A tyrosine near the start of the target's chain lay against the starting binder's tail, offering a broad ring for nonpolar side chains to rest on. The target was the gp18 domain-containing plug protein from the baseplate of cyanophage Pam3, and the binder was a 76-residue miniprotein.

Target sequence: MATTFYEVPLSGAPQTFSASINGTTYNLRFTYQNVDQGGWVLDIADASGNAIVQGIPLVTGADLLAQYGYLGLGAGLFVTTDGDPDAVPTFDNLGTTSHLYVAITT

Starting binder: QKRKRGFRLVFPGNLKDLSKEDAEEIRAFFKERGIDLGDNPEEWEFDEDGEYLTAEEIAEIPPRLRRYIEIVIPPQ

Predicted starting complex, target first:
């Protein structure tokens, strides 16, 4: 059993794109909440645009999908920030010095 | 020998909403990187070994156009 981490290519702008994860297509939407305890937020929808999970904050230190195993996505999501493992992504550093990974166990 | 690293891209097969302006931007993006998609978006497909892009290259796609490109994870 091995876990491999695949970086999701992102940039410092709100964006939406599709990802095929283990052969199933999901729509990923990234938005930034510019408020006091705000930050980058991820919404996940199926290929038809029906919401699966909304409002996932991009934070470090844990699998973002840990409580969503019942949805059967078959992958974990992890965020890192270069140089500071406790720092969450900022608006400007998403995709450059902060990173999102899809973790797939085979 | 060193292995290529990157993400395999596909077009999601639903390009009917692609405007002429957006199609031209997408074509220009790939042409700057040596990939000539051609004039007709209905015929666009990625074939062969040359279709992998790095995370950094994919992040350069204008964010509003990212919705027309599907990223395959894991890359095959």
């Amino acid at each position: 059993m091995a876990t491999t981490f695949y970086e999701v290519p992102l940039s410092g702008a709100p964006q939406t794109f599709s990802a095929s994860i283990n052969g199933t297509t999901y729509n990923l939407r990234f938005t930034y909440q510019n408020v006091d305890q705000g930050g980058w937020v991820l919404d996940i929808a199926d290929a038809s645009g029906n919401a699966i999970v909304q409002g996932i904050p991009l934070v470090t230190g844990a699998d973002l999908l840990a409580q969503y195993g019942y949805l059967g996505l078959g992958a974990g999501l992890f965020v890192t920030t270069d140089g500071d493992p406790d720092a969450v992504p900022t608006f400007d550093n998403l995709g450059t010095t902060s990173h999102l990974y899809v973790a797939i166990t085979t | 020998q060193k292995r290529k690293r990157g993400f395999r891209l596909v077009f999601p097969g639903n390009l009917k909403d692609l405007s002429k302006e957006d199609a031209e931007e997408i074509r220009a993006f790939f042409k700057e990187r040596g990939i000539d998609l051609g004039d007709n978006p209905e015929e666009w497909e990625f074939d062969e070994d040359g279709e992998y892009l790095t995370a950094e290259e994919i992040a350069e796609i204008p964010p509003r156009l990212r919705r027309y490109i599907e990223i395959v994870i894991p890359p095959q």

A short binder strand paired with the target's backbone from Ser18 to Asn22, while two helices approached the target's Pro9 and Ala13. Each variant carried one replacement in the binder and was compared with the parent, the best design up to that point. Every gain, loss and tie, like every structure, was estimated by computation rather than measured.

## Isoleucine 73 to leucine

The binder's Ile73 touched the target's Tyr6 and Val102, and its backbone hydrogen-bonded to Ser20 and Asn22. The leucine variant was predicted to lose affinity. It could not be placed reliably on the target. Isoleucine branches close to the backbone and favors strands, so leucine may have suited both the pairing and the nonpolar surface less well.

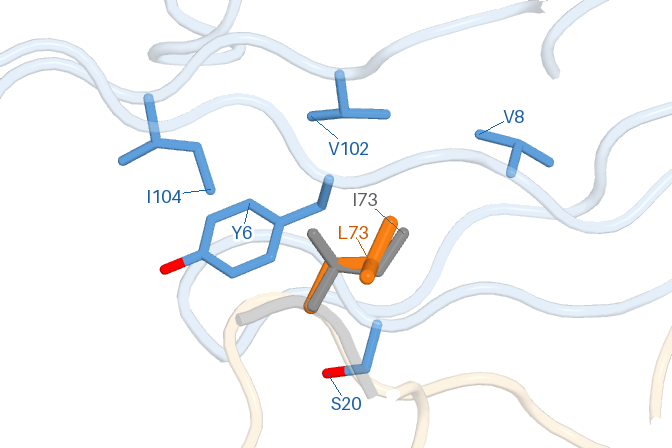
Isoleucine 73 (gray) to leucine (orange), with target residues including Tyr6, Ser20 and Val102 in blue. In every panel, a dashed line is a polar contact in that particular model; the text goes by what most predictions agree on, which may be fewer bonds.

## Proline 75 to histidine

Pro75, in the binder's tail, rested against the target's Tyr6. Given histidine, the variant was expected to fall short of the parent. Its position on the target was uncertain. Proline restrains the backbone and stacks well on aromatic rings, and either property may have been missed.

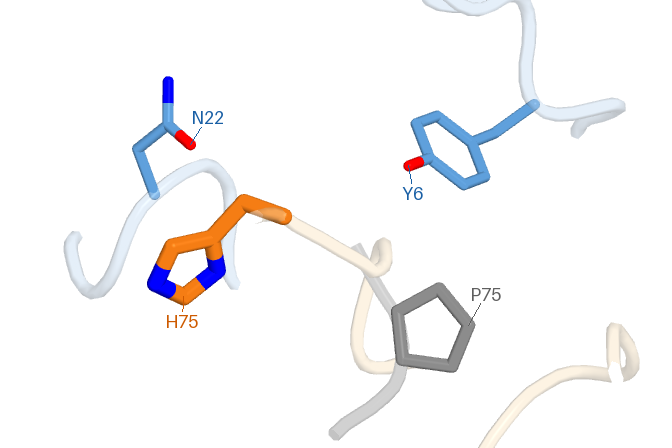
Proline 75 to histidine near target Tyr6 and Asn22, with the variant overlaid on the parent's pose.

## Arginine 67 to lysine

The binder's Arg67 made a backbone hydrogen bond with the target's Thr16. Computed affinity after the replacement stood level with the parent's, and the parent was retained. Lysine kept the bond, as one would expect when the side chain takes no part in it.

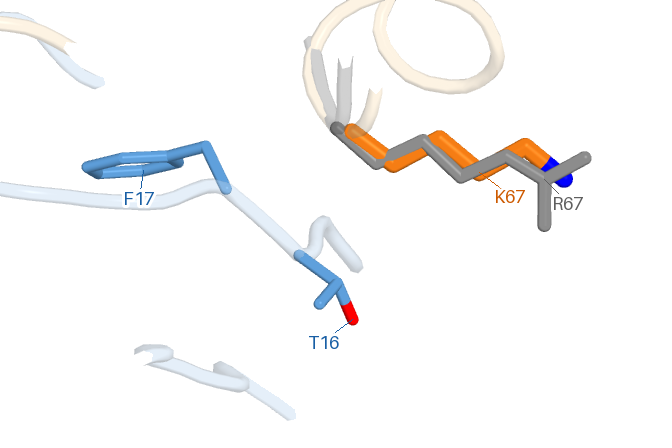
Arginine 67 to lysine, with target Thr16 and Phe17.

## Alanine 55 to serine

Ala55, on the binder's second helix, sat against the target's Pro9. Introducing serine left predicted affinity about the same, so alanine stayed. Serine only grazed the target's Glu7 and Pro9, and was probably small enough to be tolerated.

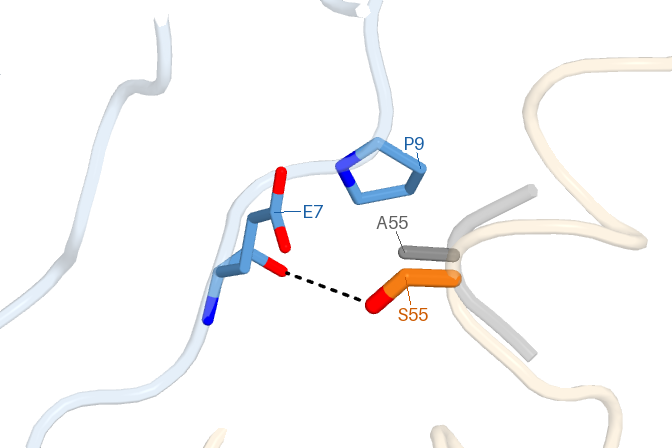
Alanine 55 to serine, with target Glu7 and Pro9.

## Glutamate 70 to glutamine

The binder's Glu70 lay across the target's Ser18, Ala19, Ser20 and Thr25, hydrogen-bonding to the last. The glutamine variant was predicted to match the parent and was not adopted. Glutamine kept the Thr25 bond and added one to Ser18, while the binder's Ile71 reached Ala19. These hydroxyl groups apparently accepted a neutral partner as readily as a charged one.

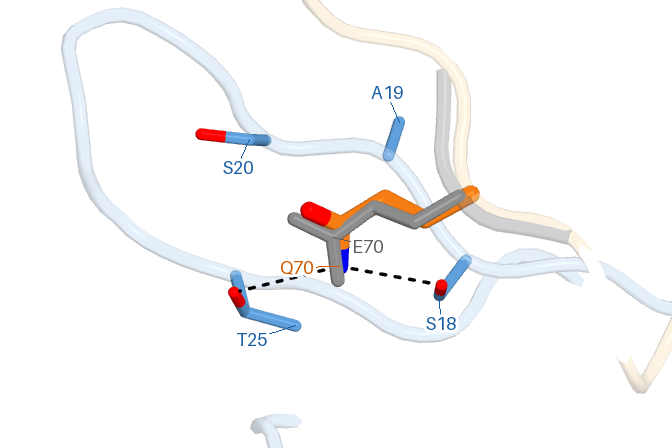
Glutamate 70 to glutamine, with target Ser18, Ala19, Ser20 and Thr25.

## Phenylalanine 7 to leucine

Phe7, in an early binder loop, covered the target's Tyr6, Glu7 and Pro9. With leucine, the variant was expected to bind better, and it became the parent. Leucine itself touched only Pro9, but the binder's Ile71 gained contact with Ala19, and Ile73 with Ile104. A smaller nonpolar side chain may have let the binder's strand settle closer.

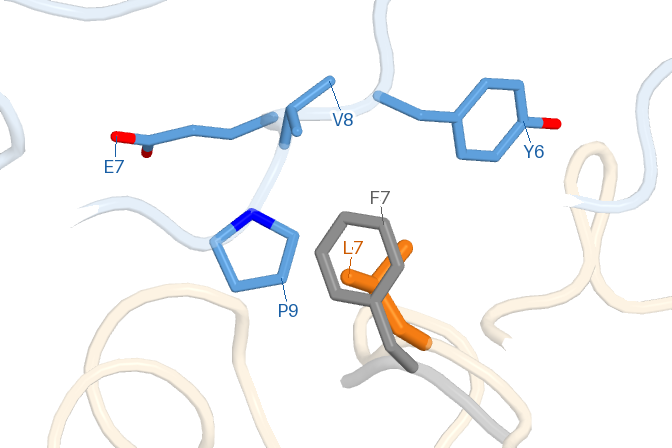
Phenylalanine 7 to leucine, with target Tyr6 through Pro9.

## Glutamate 60 to lysine

Glu60, on the binder's second helix, had no lasting contact with the target. Modelled affinity after the replacement fell below the parent's. Lysine made no lasting contact either, yet the binder's Ala55 left the target's Glu7 and Pro9, and Arg66 lost a hydrogen bond to Ser11. Reversing the charge may have shifted the helix.

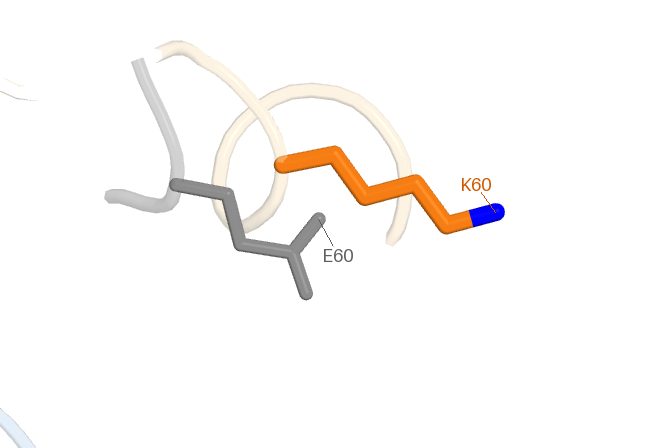
Glutamate 60 to lysine, with no target residue near enough to show.

## Proline 75 to serine

The binder's Pro75 still leaned on the target's Tyr6. Introducing serine lowered predicted affinity. Serine touched the target's Asn22 instead, and backbone bonds from the binder's Arg67 to Thr16 and Ile73 to Asn22 disappeared. Together with the histidine result, this suggested that proline's rigid ring helped hold the tail in place.

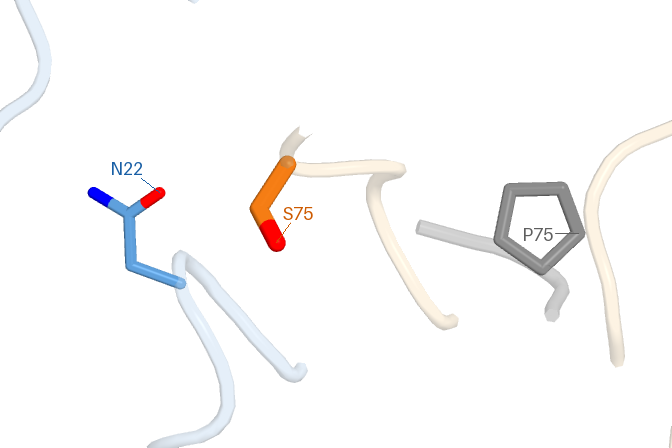
Proline 75 to serine near target Asn22, with the parent overlaid on the new pose.

## Valine 10 to glutamate

The binder's Val10 sat in a loop without persistent target contact. The glutamate variant was predicted to gain affinity and was carried forward. Glutamate also stayed off the interface, but the binder's Ile71 reached the target's Val8, Glu70 traded its bond with Thr25 for one with Ser18, and Arg66 lost its bond to Ser11. The benefit was presumably indirect, and these contacts did not establish its cause.

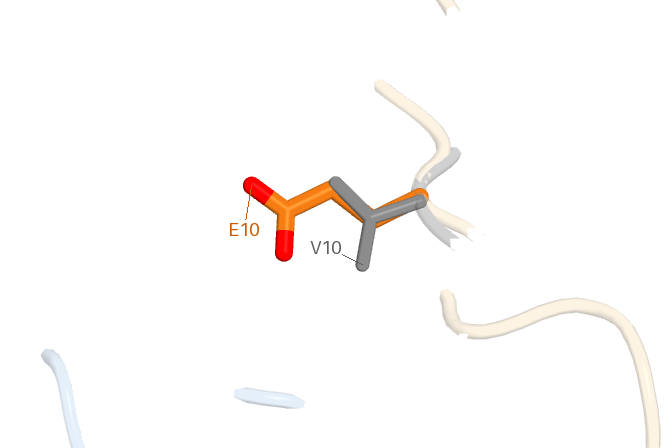
Valine 10 to glutamate, with no target residue nearby.

## Arginine 66 to lysine

The binder's Arg66 lay against the target's Pro9 and Phe17, hydrogen-bonding to Gln15 and the Pro9 backbone. Given lysine, the variant was expected to bind less well than the parent. Lysine kept those bonds and the Phe17 contact but no longer nestled against Pro9. The binder's Ile71 lost Val8 and Ala19, Glu70 switched its bond back to Thr25 and touched Ser20, and Ile69 paired with the Ser18 backbone. Arginine's broad, flat tip probably filled this spot better.

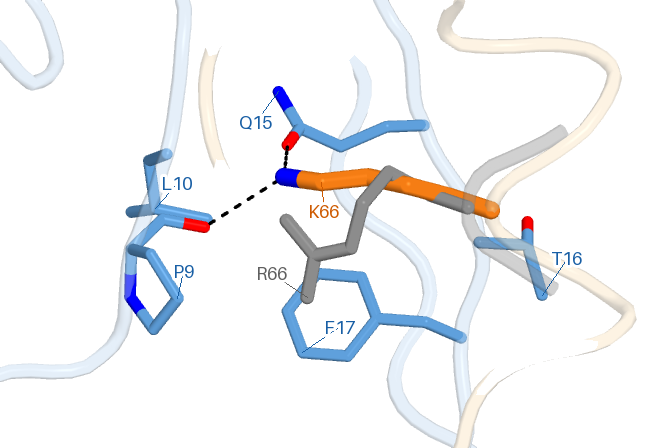
Arginine 66 to lysine, with target residues including Pro9, Gln15 and Phe17.

## Leucine 53 to methionine

Leu53, in a binder loop, did not consistently touch the target. With methionine, computed affinity stood below the parent's. Methionine made no regular contact either, and the binder's Ile71 lost the target's Val8. Altered packing within the binder was one possible cause.

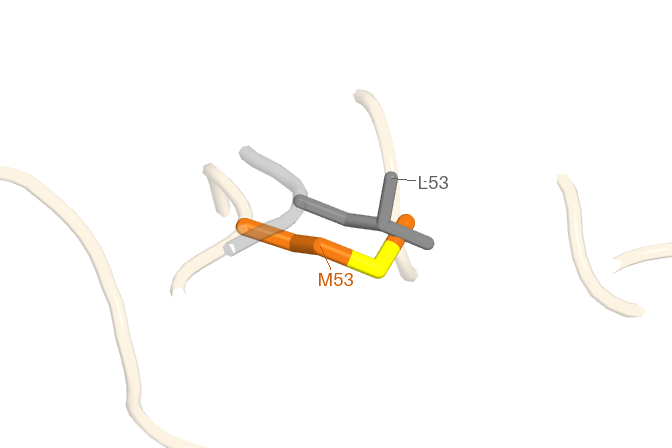
Leucine 53 to methionine, with no target residue in range.

## Isoleucine 69 to glutamine

The binder's Ile69 only brushed the target's Phe17 and Ser18. Introducing glutamine sharply lowered predicted affinity. No dependable bound arrangement emerged. Such light contact could hardly explain the loss, so isoleucine may have supported the binder's own fold just ahead of its strand.

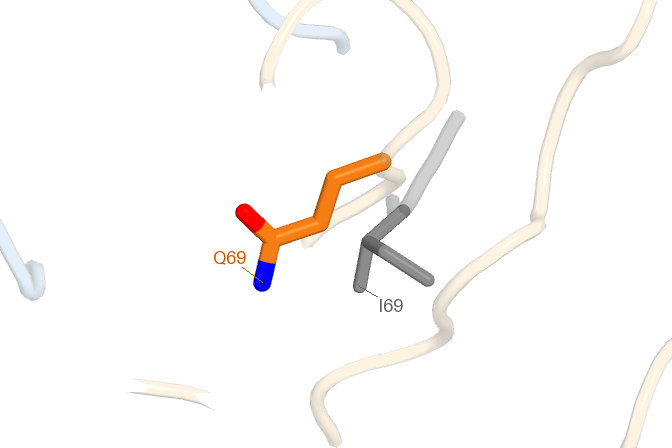
Isoleucine 69 to glutamine, with no target residue close enough to draw.

## Proline 74 to tryptophan

The binder's Pro74 fitted among the target's Tyr6, Asn22 and Ile104. The tryptophan variant was predicted to lose much affinity. How it would sit on the target remained unresolved. Tryptophan was probably too bulky for this niche, and it also removed proline's restraint on the backbone.

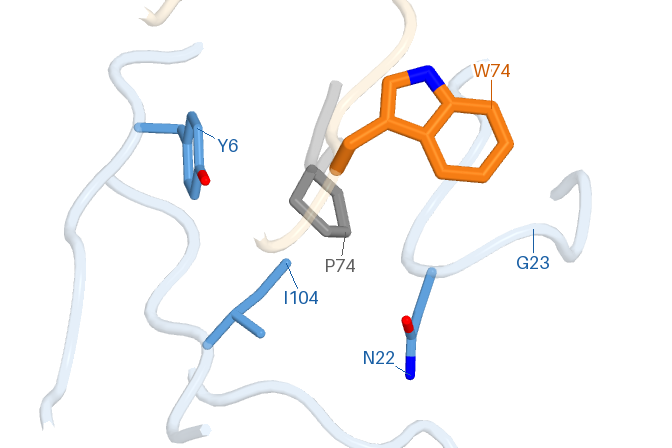
Proline 74 to tryptophan, with target Tyr6, Asn22, Gly23 and Ile104.

## Valine 72 to histidine

Val72, in the binder's strand, touched the target's Ser20. Given histidine, the variant was expected to trail the parent. Histidine kept that contact and the binder's Glu70 regained its bond to Thr25, but Ile71 lost Val8. Valine's stronger preference for strands may have kept its neighbor better seated.

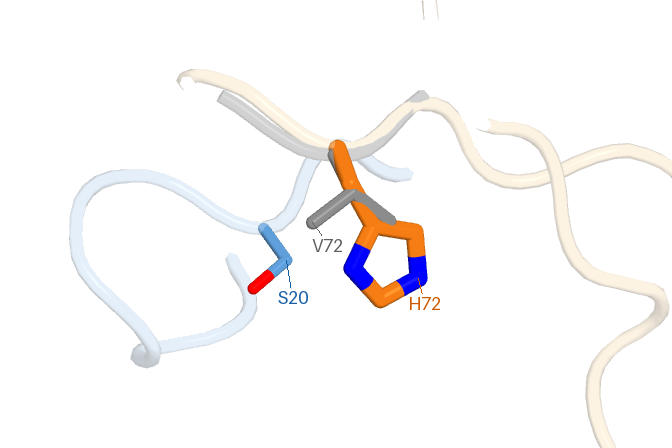
Valine 72 to histidine, with target Ser20.

## Leucine 7 to arginine

The binder's Leu7 rested on the target's Pro9. Modelled affinity after the replacement stood far below the parent's. Arginine still touched Pro9 and hydrogen-bonded to the target's Glu7 backbone. However, the binder's Ala55 lost Glu7, and Ile71 exchanged Val8 and Ala19 for Phe17. Since leucine had also outperformed phenylalanine, the position seemed to prefer a nonpolar side chain of moderate size.

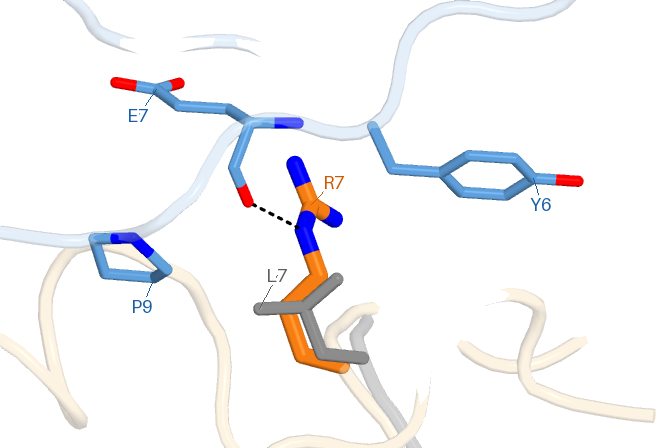
Leucine 7 to arginine, with target Tyr6, Glu7 and Pro9.

## Glycine 6 to leucine

The binder's Gly6 had no stable contact with the target. Introducing leucine raised predicted affinity, and this variant became the parent. Leucine had no stable contact either, but the neighboring Arg5 now lay against the target's Tyr6 and hydrogen-bonded to its Phe5 backbone. Replacing flexible glycine may have steadied the loop and positioned that arginine.

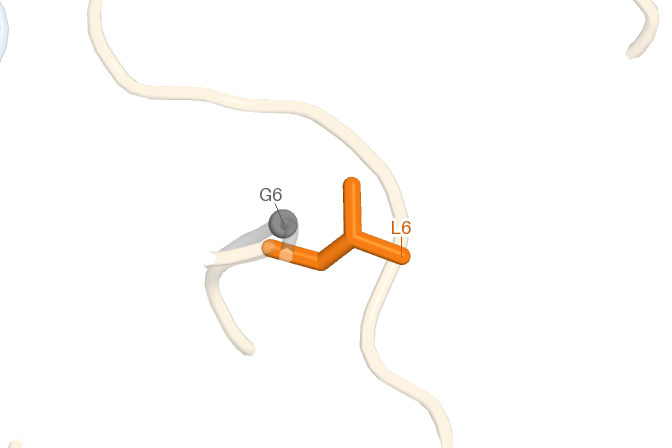
Glycine 6 to leucine, with no target residue close by.

## What the target wanted

The best design combined glycine 6 to leucine, phenylalanine 7 to leucine and valine 10 to glutamate. It was predicted to bind far better than the starting binder, with a confidently modelled interface.

Final binder: QKRKRLLRLEFPGNLKDLSKEDAEEIRAFFKERGIDLGDNPEEWEFDEDGEYLTAEEIAEIPPRLRRYIEIVIPPQ

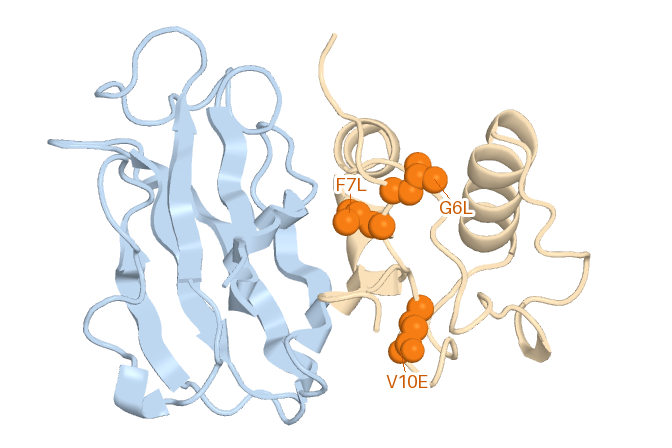
The final complex, with the target pale blue, the binder pale orange and the replaced side chains as orange spheres.

The predictions favored a binder strand paired with the target's Ser20 and Asn22 and built from side chains that branch near the backbone: Ile71 facing Val8, Pro9 and Ala19, Val72 beside Ser20, and Ile73 facing Tyr6, Val102 and Ile104. They also favored the binder's Pro74, Pro75 and Arg5 around the target's Tyr6, and its Leu7, a small residue at 55 and Arg66 around the target's Pro9. Binder position 67 accepted lysine, and position 70 accepted glutamine.

Away from direct contact, the preferred binder residues were Leu6, Glu10, Leu53 and Glu60. The changes predicted to cost most, and so most worth avoiding, were a long charged side chain at binder position 7, a polar one at 69 and a bulky one at 74.